The surface considered here set two chemical problems side by side. Part of it was greasy and finely contoured, with phenylalanines, a proline and several glycines that offer little side chain to hold. Around this ran a fringe of aspartates and glutamates, whose negative charge must be answered or avoided. The target was a HicB family protein from Alphaproteobacteria, and the binder a nanobody, a single antibody domain that makes contact largely through three loops, CDR1, CDR2 and CDR3. Structures and outcomes alike were computed by a structure prediction model, not measured, and may not reflect real binding.

Target sequence: MNVKHYPIIIERGENDAGEVGFGGFFPDLPGCVSGGDSLEEALLNAEKALVLHIGAMVRDGEDIPAPSRLGEIGHDQEVDEVLRALVRVDVPAKWVTVNVSMAETLLQRIDVTAREIGMTRSGFLMEAARRMVEPI
Starting nanobody: QVQLVESGGGLVQAGGSLRLSCAASGITISNARMGWYRQAPGKERELVAGIGIAAGLTYYADSVKGRFTISRDNAKNTVYLQMNSLKPEDTAVYYCAAKIYGPGYKEYWGQGTQVTVSS

A model of the two together, with the target as the first chain:
């Protein structure tokens, strides 16, 4: 899985009724915003907004911006900022088809092993490659 | 590059109304914290009204609450300040500002528009 953590800023202000409200936004992701009647609500809604925003970017084939470090985000003393935090999101993987060449006897062993453990050839190969790419 | 152009200032009698406009180019205003500031002669510049990046949040100085309303029109990339029940103490140069959070925090300011409220 491709997990990323994006900085959020949550601000306090007034809603249309003149009551206290909270709004969250992600500096690295223009247009990804949330709101709520409390800090907690705005943050939880931001988690949902981030999933939707990232999902839409992936679906549309857009490059996903790298998250900024939390300490690199600018600060404005005139803003009623109530929280800076990181919000976790799993970036959905886009499936692609590739062609590979391999020894016939190895492929036969792969197919036998994959069937025994309830996997497709593609599933087996992806799992094996993931283990090789990621540290144990 | 980024340009903020204020308009709508002028001379008005006490109790009157004005609507200020701030047309933005080079940025998308929905991605910035937009604000109206004012500076009277011999005084410090002060925030009058702000509209947050997250939808629906606004901020007002106590001296203008109930009289002034900030709004934005994203299609026109323009921010407005509706000023009602104007008082002589509202006399100032009014500035539009855009503040963008992100790596390398950025501020942009307009040239200002004069508002004069006569007795």
């Amino acid at each position: 899985m491709n997990v990323k953590h994006y900085p959020i800023i949550i601000e306090r202000g007034e809603n249309d009724a003149g009551e206290v409200g909270f709004g969250g936004f992600f500096p690295d992701l223009p247009g990804c915003v949330s709101g709520g009647d409390s800090l907690e609500e705005a943050l939880l809604n931001a988690e949902k907004a981030l999933v939707l925003h990232i999902g839409a970017m992936v679906r549309d084939g857009e490059d996903i911006p790298a998250p900024s470090r939390l300490g690199e985000i600018g600060h404005d003393q005139e803003v009623d900022e109530v929280l800076r935090a990181l919000v976790r999101v799993d970036v959905p993987a886009k499936w692609v088809t590739v062609n590979v060449s391999m020894a016939e006897t190895l492929l036969q062993r792969i197919d036998v092993t994959a069937r025994e453990i309830g996997m497709t050839r593609s599933g087996f190969l992806m799992e094996a490659a993931r283990r090789m790419v990621e540290p144990i | 590059q980024v340009q903020l152009v204020e308009s709508g200032g002028g001379l008005v009698q006490a109790g009157g109304s004005l609507r200020l406009s701030c047309a933005a180019s080079g940025i998308t205003i929905s991605n910035a914290r937009m604000g109206w500031y004012r500076q009277a002669p011999g005084k410090e510049r002060e925030l009058v009204a702000g509209i947050g990046i997250a939808a629906g949040l606004t901020y007002y100085a106590d001296s203008v609450k109930g009289r002034f309303t900030i709004s934005r029109d994203n299609a026109k990339n323009t921010v407005y300040l509706q000023m009602n029940s104007l008082k002589p103490e509202d006399t100032a140069v009014y500035y539009c500002a855009a503040k963008i959070y992100g790596p390398g925090y950025k501020e942009y300011w307009g040239q200002g528009t004069q508002v004069t409220v006569s007795s």

Residues are numbered sequentially along each chain. In the starting model, the binder's Leu57 in CDR2 lay against Glu11, Gly13, Gly21 and Phe22 of the target. Its Arg33 and Lys99 paired with target acids, Tyr101 in CDR3 covered Ile9, Phe25, Pro27 and Asp76, and Asn31 in CDR1 rested on Pro30. This design was the first template; each round was compared with the best design so far.

The first round combined Asn31 to Tyr in CDR1 with Leu57 to His in CDR2. Upon these substitutions, the complex with the target was predicted to form less readily. Tyr31 kept the contact with target Pro30 and added Gly31. His57 held Gly21 and Phe22, with a hydrogen bond to the Phe22 backbone, but lost Glu11 and Gly13. The more polar histidine probably suited this largely nonpolar patch less well than leucine, though the pair was not separated. The template stood.

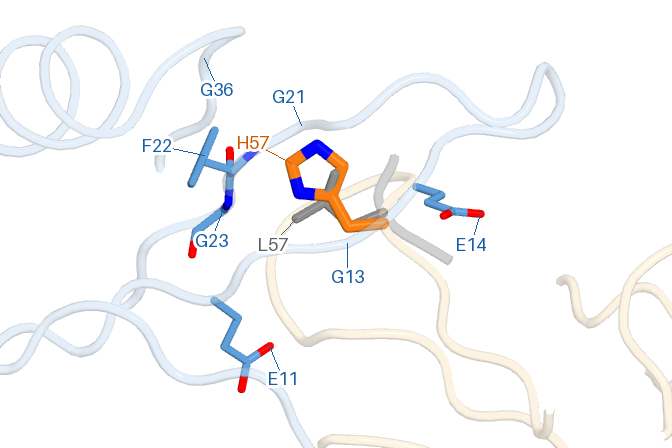
Leu57 to His in the binder, with the old side chain gray, the new one orange and target residues, including Gly13, Gly21 and Phe22, blue. In every panel, a dashed line is a polar contact in that particular model; a bond that most other predictions lack is treated as absent in the text.

Next came Tyr59 to Arg, also in CDR2. The substitution was predicted to make binding no different. Tyr59 had made no steady contact with the target, whereas Arg59 formed a hydrogen bond to the backbone of Glu78 and lay against Asp80. An arginine beside acids is reasonable chemistry, yet the added contacts brought no predicted gain, and the model does not show why. The template was retained.

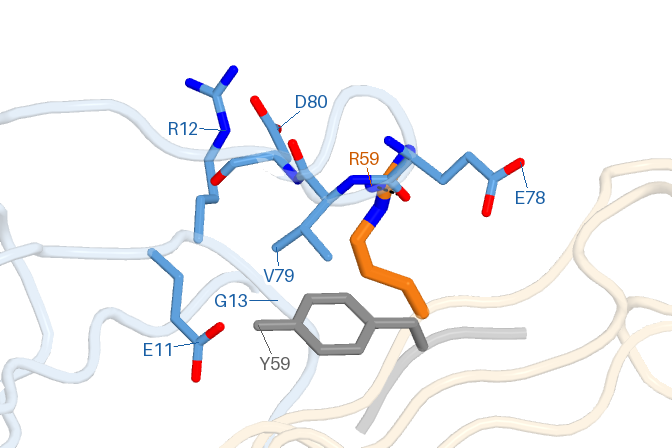
Tyr59 to Arg in the binder, near target residues Glu78, Val79 and Asp80.

The following round paired Leu57 to Phe in CDR2 with Tyr101 to Arg in CDR3. The two on the target: a predicted, probable improvement. Phe57 covered Arg12, Gly13, Gly21, Phe22 and Gly23. Arg101 kept Ile9, Phe25 and Asp76, gave up Pro27, added Gly74 and His75, and formed salt bridges with Glu11 and Glu81. Lys65 lost its salt bridge with Glu14 and Lys99 its one with Asp76, while Arg33 gained one with Glu78. The likeliest reason was arginine's positive charge among target acids, but Phe57 may have shared in the effect. The double variant became the template.

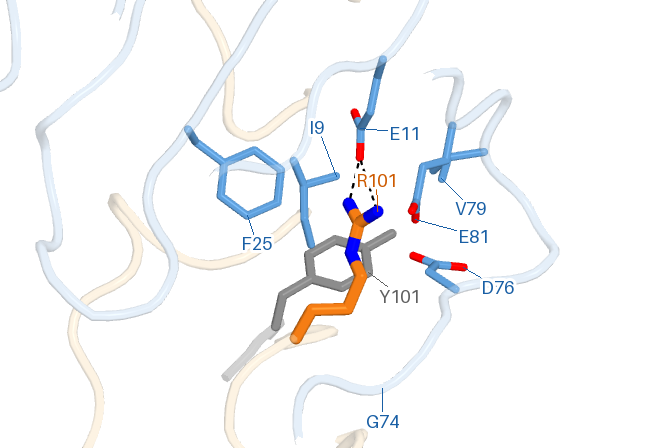
Tyr101 to Arg in the binder, among target residues Ile9, Glu11, Phe25, Asp76 and Glu81.

Phe57 to Tyr was then joined with Pro103 to Ile in CDR3. Upon these substitutions, the complex was predicted to form far less readily. Tyr57 retained most of the contacts of Phe57 and gained a hydrogen bond to the Phe22 backbone; residue 103 only grazed Ser68 and Glu72 before and after. Elsewhere, Asn31 and Thr58 lost hydrogen bonds to Pro27 and Asp16, and Tyr105 lost its contact with His75. These losses fit the direction of the result but hardly its size. The template did not change.

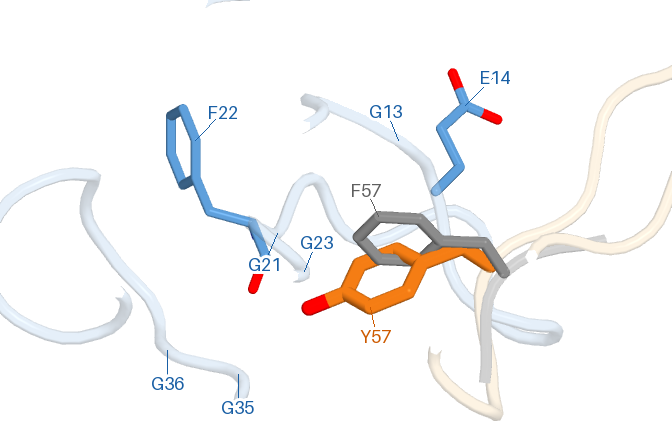
Phe57 to Tyr in the binder, beside target residues Gly13, Glu14, Gly21, Phe22 and Gly23.

Position 57 was altered again, Phe57 to Lys, together with Gly102 to Asn in CDR3. These substitutions were predicted to make binding much weaker. Phe57 had spread over target residues from Arg12 to Gly23, and Gly102 had shared a backbone hydrogen bond with Gly74. Neither replacement could be placed with confidence, so their new contacts are unknown. Lysine's flexible, charged chain was probably a poor substitute for a flat aromatic ring, but Asn102 may have done part of the harm. The template held.

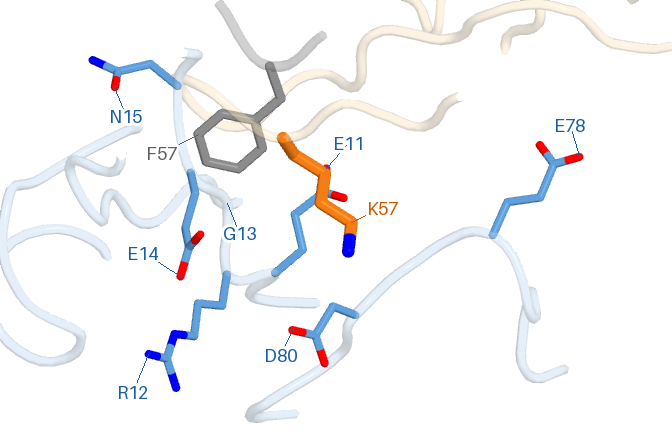
Phe57 to Lys in the binder, with nearby target residues including Glu11, Arg12, Gly13 and Glu14.

Asn31 to Leu in CDR1 was tried with Gly104 to Glu in CDR3. The pair on the target: a predicted, probable impairment. Leu31 still rested on Pro30 but lost asparagine's hydrogen bond to the Pro27 backbone. Gly104 had been joined through its backbone to Glu72 and Gly74; Glu104 had no steady contact. A new negative charge near Glu72 was probably unwelcome, although the share of each substitution remained unknown. The template was kept.

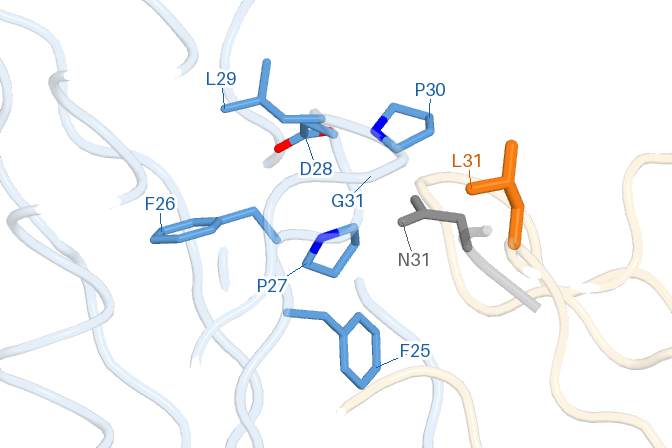
Asn31 to Leu in the binder, near target residues Pro27, Pro30 and Gly31.

In the next round, Thr58 to Asn in CDR2 accompanied Lys99 to Asn in CDR3. Upon these substitutions, the complex was predicted to form less readily. Thr58 had held Glu14 through the backbone and Asp16 through its side chain; Asn58 merely brushed Glu14. Lys99 had formed a salt bridge with Glu78, while Asn99 only skimmed Asp76. Arg33 also lost its salt bridge with Glu78. Neutral asparagine could not replace lysine's positive charge, which probably contributed to the decline. The template remained.

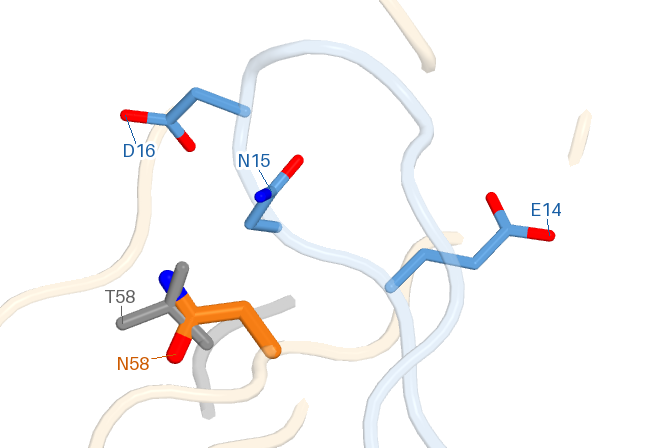
Thr58 to Asn in the binder, beside target residues Glu14, Asn15 and Asp16.

Asn31 to Val in CDR1 was combined with Gly102 to Glu in CDR3. The substitutions were predicted to make binding weaker. Val31 kept Pro30 but lost the hydrogen bond to the Pro27 backbone. At 102, glycine's backbone hydrogen bond with Gly74 gave way to slight contact with Glu72, Ile73 and Gly74, and Arg101 let go of Gly74 and His75. Glutamate's negative charge close to Glu72 may have been one cause, but the two changes were not tested apart. The template was unchanged.

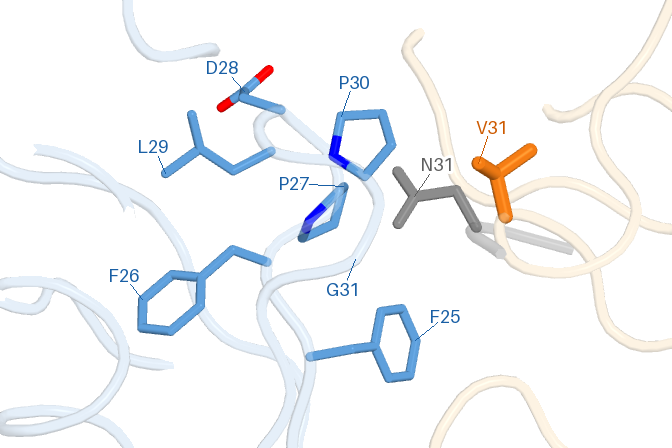
Asn31 to Val in the binder, near target residues Pro27, Pro30 and Gly31.

Ser30 to Asn, in CDR1, was tested alone. On the target: a predicted, probable wash. Ser30 had just reached Pro30 and Gly31; Asn30 settled more firmly against Pro30. The fuller contact brought no predicted benefit, perhaps because a polar side chain gains little from a nonpolar proline. The template stayed in place.

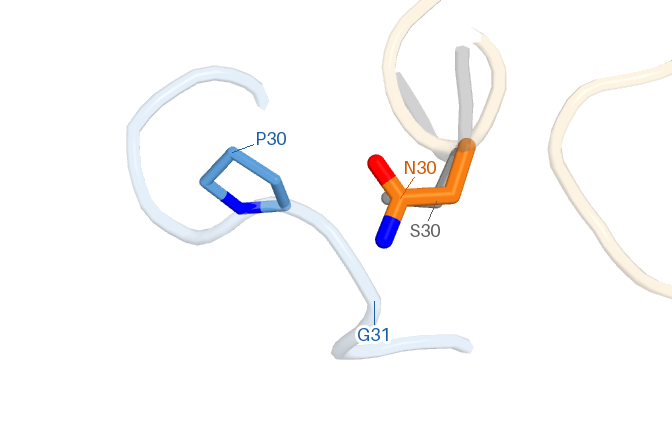
Ser30 to Asn in the binder, against target residues Pro30 and Gly31.

Gly52 to Ser, in CDR2, was another single substitution. Upon it, the complex was predicted to form more readily. Gly52 had made no steady contact, and Ser52 did little more than graze Glu11. Elsewhere, Ala54 added Gly24 and Val33, and Leu47 came to rest on Glu78, while Asn31 lost its hydrogen bond to Pro27. The new side chain's own contact explains little of the gain; the neighboring contacts may have helped. Ser52 was carried into the template.

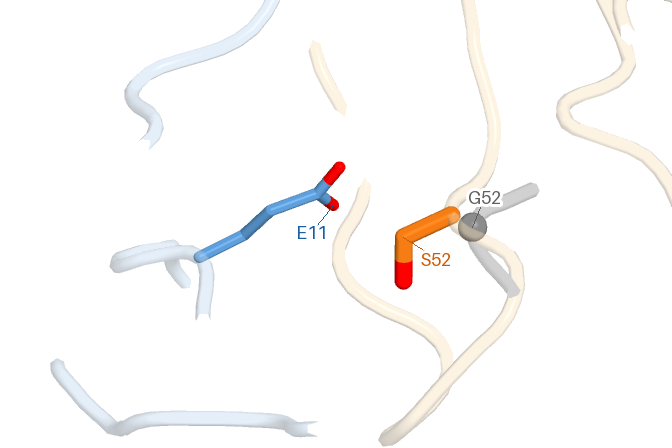
Gly52 to Ser in the binder, near target residue Glu11.

Two CDR1 substitutions followed, Ile29 to Val and Asn31 to Phe. Together they were predicted to make binding stronger. Residue 29 made no steady contact before or after. Asn31 had touched only Pro30, whereas Phe31 covered Pro30 and Gly31; Arg101 also gained Ile9, and Tyr105 gained Gly74. The broad nonpolar ring probably suited the proline, though a part for Val29 cannot be excluded. Both changes entered the template.

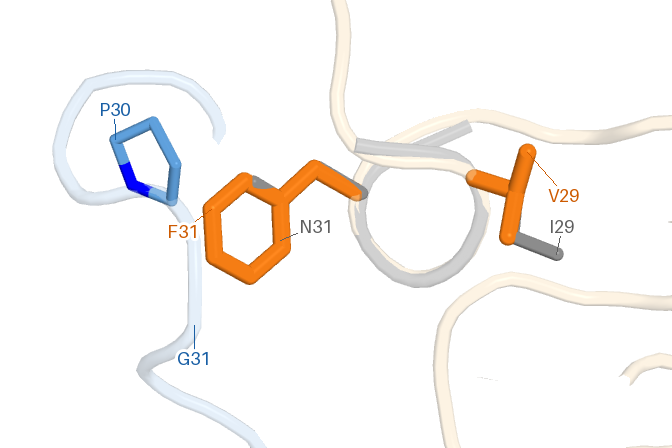
Ile29 to Val and Asn31 to Phe in the binder, with target residues Pro30 and Gly31.

Ser52 to Asn in CDR2 was paired with Gly102 to Ala in CDR3. The pair on the target: a predicted, probable wash. Asn52 formed a hydrogen bond to Glu11, and Ala102 turned a passing touch on Pro27 into closer contact. Against this, Arg101 lost Ile9, His75 and Asp76 and came near Arg84, a like charge. Local gains may thus have been offset by a poorer setting for Arg101. The template was not replaced.

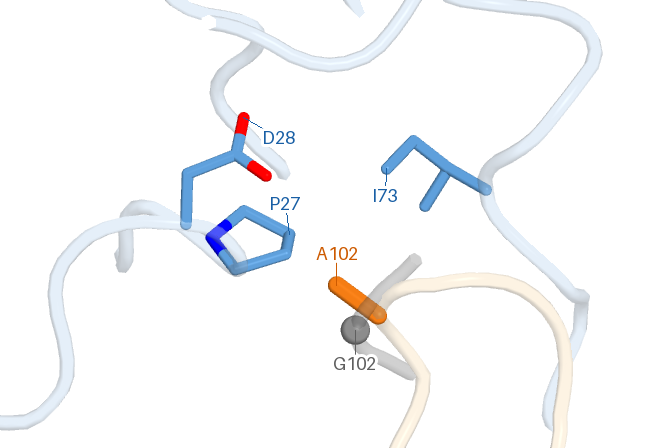
Gly102 to Ala in the binder, near target residues Pro27, Asp28 and Ile73.

Phe31 to Asn was then combined with Arg101 to Gln. Upon these substitutions, the complex was predicted to form less readily. Asn31 kept Pro30 and made a hydrogen bond to the Gly31 backbone. Gln101 kept Phe25 and bonded to the Gly74 backbone, but both salt bridges, with Glu11 and Glu81, were gone. The loss of positive charge was a likely cause, with the loss of the ring at 31 a possible second. The template persisted.

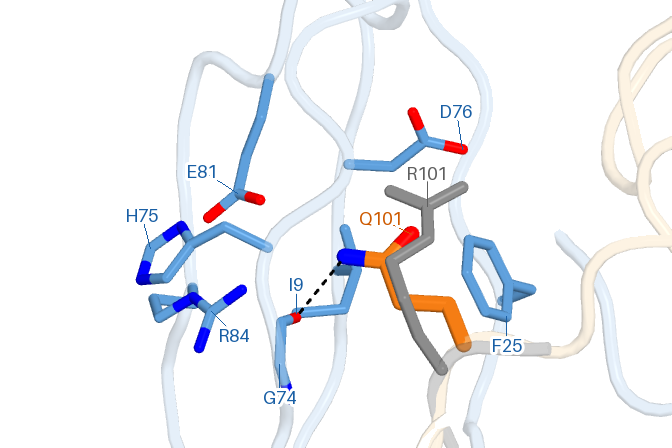
Arg101 to Gln in the binder, among target residues Phe25, Gly74, Asp76 and Glu81.

Ile53 to Val in CDR2 was joined with Tyr105 to Trp in CDR3. These substitutions were predicted to make binding no different. Val53 held Phe25 as isoleucine had. Tyr105 had rested on Gly74 and His75; Trp105 kept His75 and exchanged Gly74 for Asp76. Each replacement preserved the general character of the original, nonpolar at 53 and aromatic at 105, which may explain the even result. The template was left as it was.

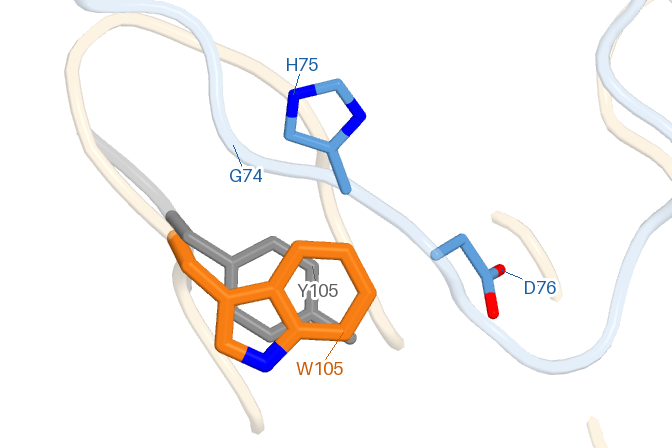
Tyr105 to Trp in the binder, beside target residues Gly74, His75 and Asp76.

Phe31 to Pro in CDR1 was tried with Arg101 to His in CDR3. The pair on the target: a predicted, probable and severe impairment. Pro31 kept Pro30 but lost Gly31. His101 touched only Phe25 and Pro27, without the salt bridges to Glu11 and Glu81. Arg33 turned from Glu78 to Glu11, which evidently did not compensate. Histidine, shorter and less reliably charged than arginine, probably answered the acids poorly, though Pro31 may have added to the damage. The template again stood.

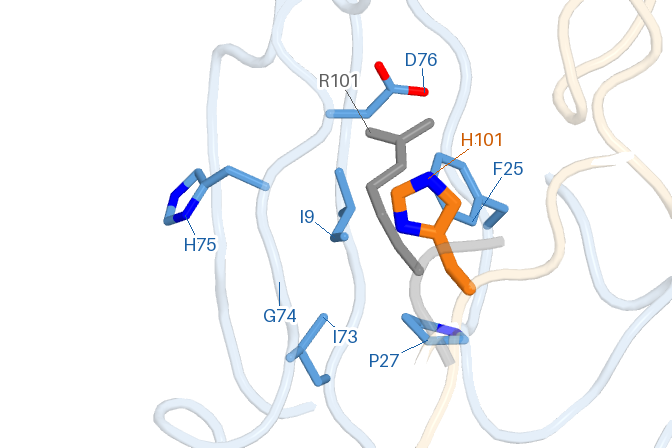
Arg101 to His in the binder, near target residues Phe25, Pro27, His75 and Asp76.

The best design overall therefore carried Val29, Phe31, Ser52, Phe57 and Arg101, and was predicted to bind far better than the starting nanobody.

Best design: QVQLVESGGGLVQAGGSLRLSCAASGITVSFARMGWYRQAPGKERELVAGISIAAGFTYYADSVKGRFTISRDNAKNTVYLQMNSLKPEDTAVYYCAAKIRGPGYKEYWGQGTQVTVSS

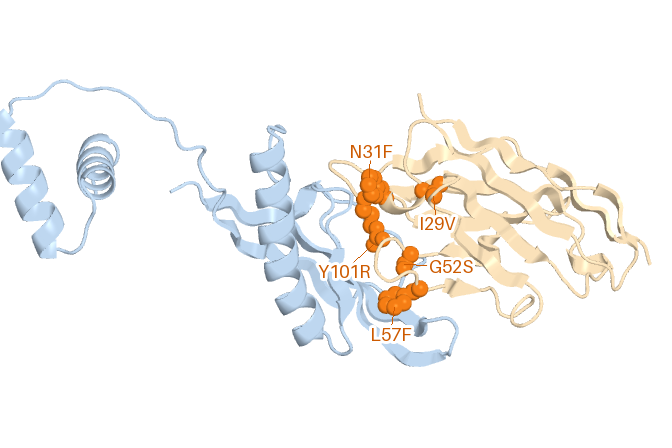
The whole complex, with the target pale blue, the binder pale orange and the side chains that differ from the start shown as orange spheres.

The predictions favored a binder that met the greasy and acidic parts of this target with different chemistry. At 57, they favored phenylalanine over the target's glycines and Phe22; histidine, tyrosine and lysine all appeared in weaker pairs. At 101, they favored arginine, reaching Glu11 and Glu81, over glutamine or histidine. Lysine at 99 and arginine at 33 also paired with acids, though 33 was never varied. At 31, a broad aromatic ring against Pro30 looked best, but tyrosine had failed to rescue an earlier pair, so the setting mattered. Serine at 52 helped by itself, for reasons the contacts leave unclear.

Other positions called for restraint. Glycine at 102 and 104 seemed worth keeping small and free of negative charge, since glutamate at either accompanied a loss, while alanine at 102 was tolerated. Threonine at 58 was best left alone, on the evidence of one paired test. Positions 53 and 105 accepted close relatives, and 30 and 59 accepted change without reward. Above all, the predictions advised against giving up positive charge near the acids or the aromatic ring at 57, and against judging a substitution by its number of new contacts alone.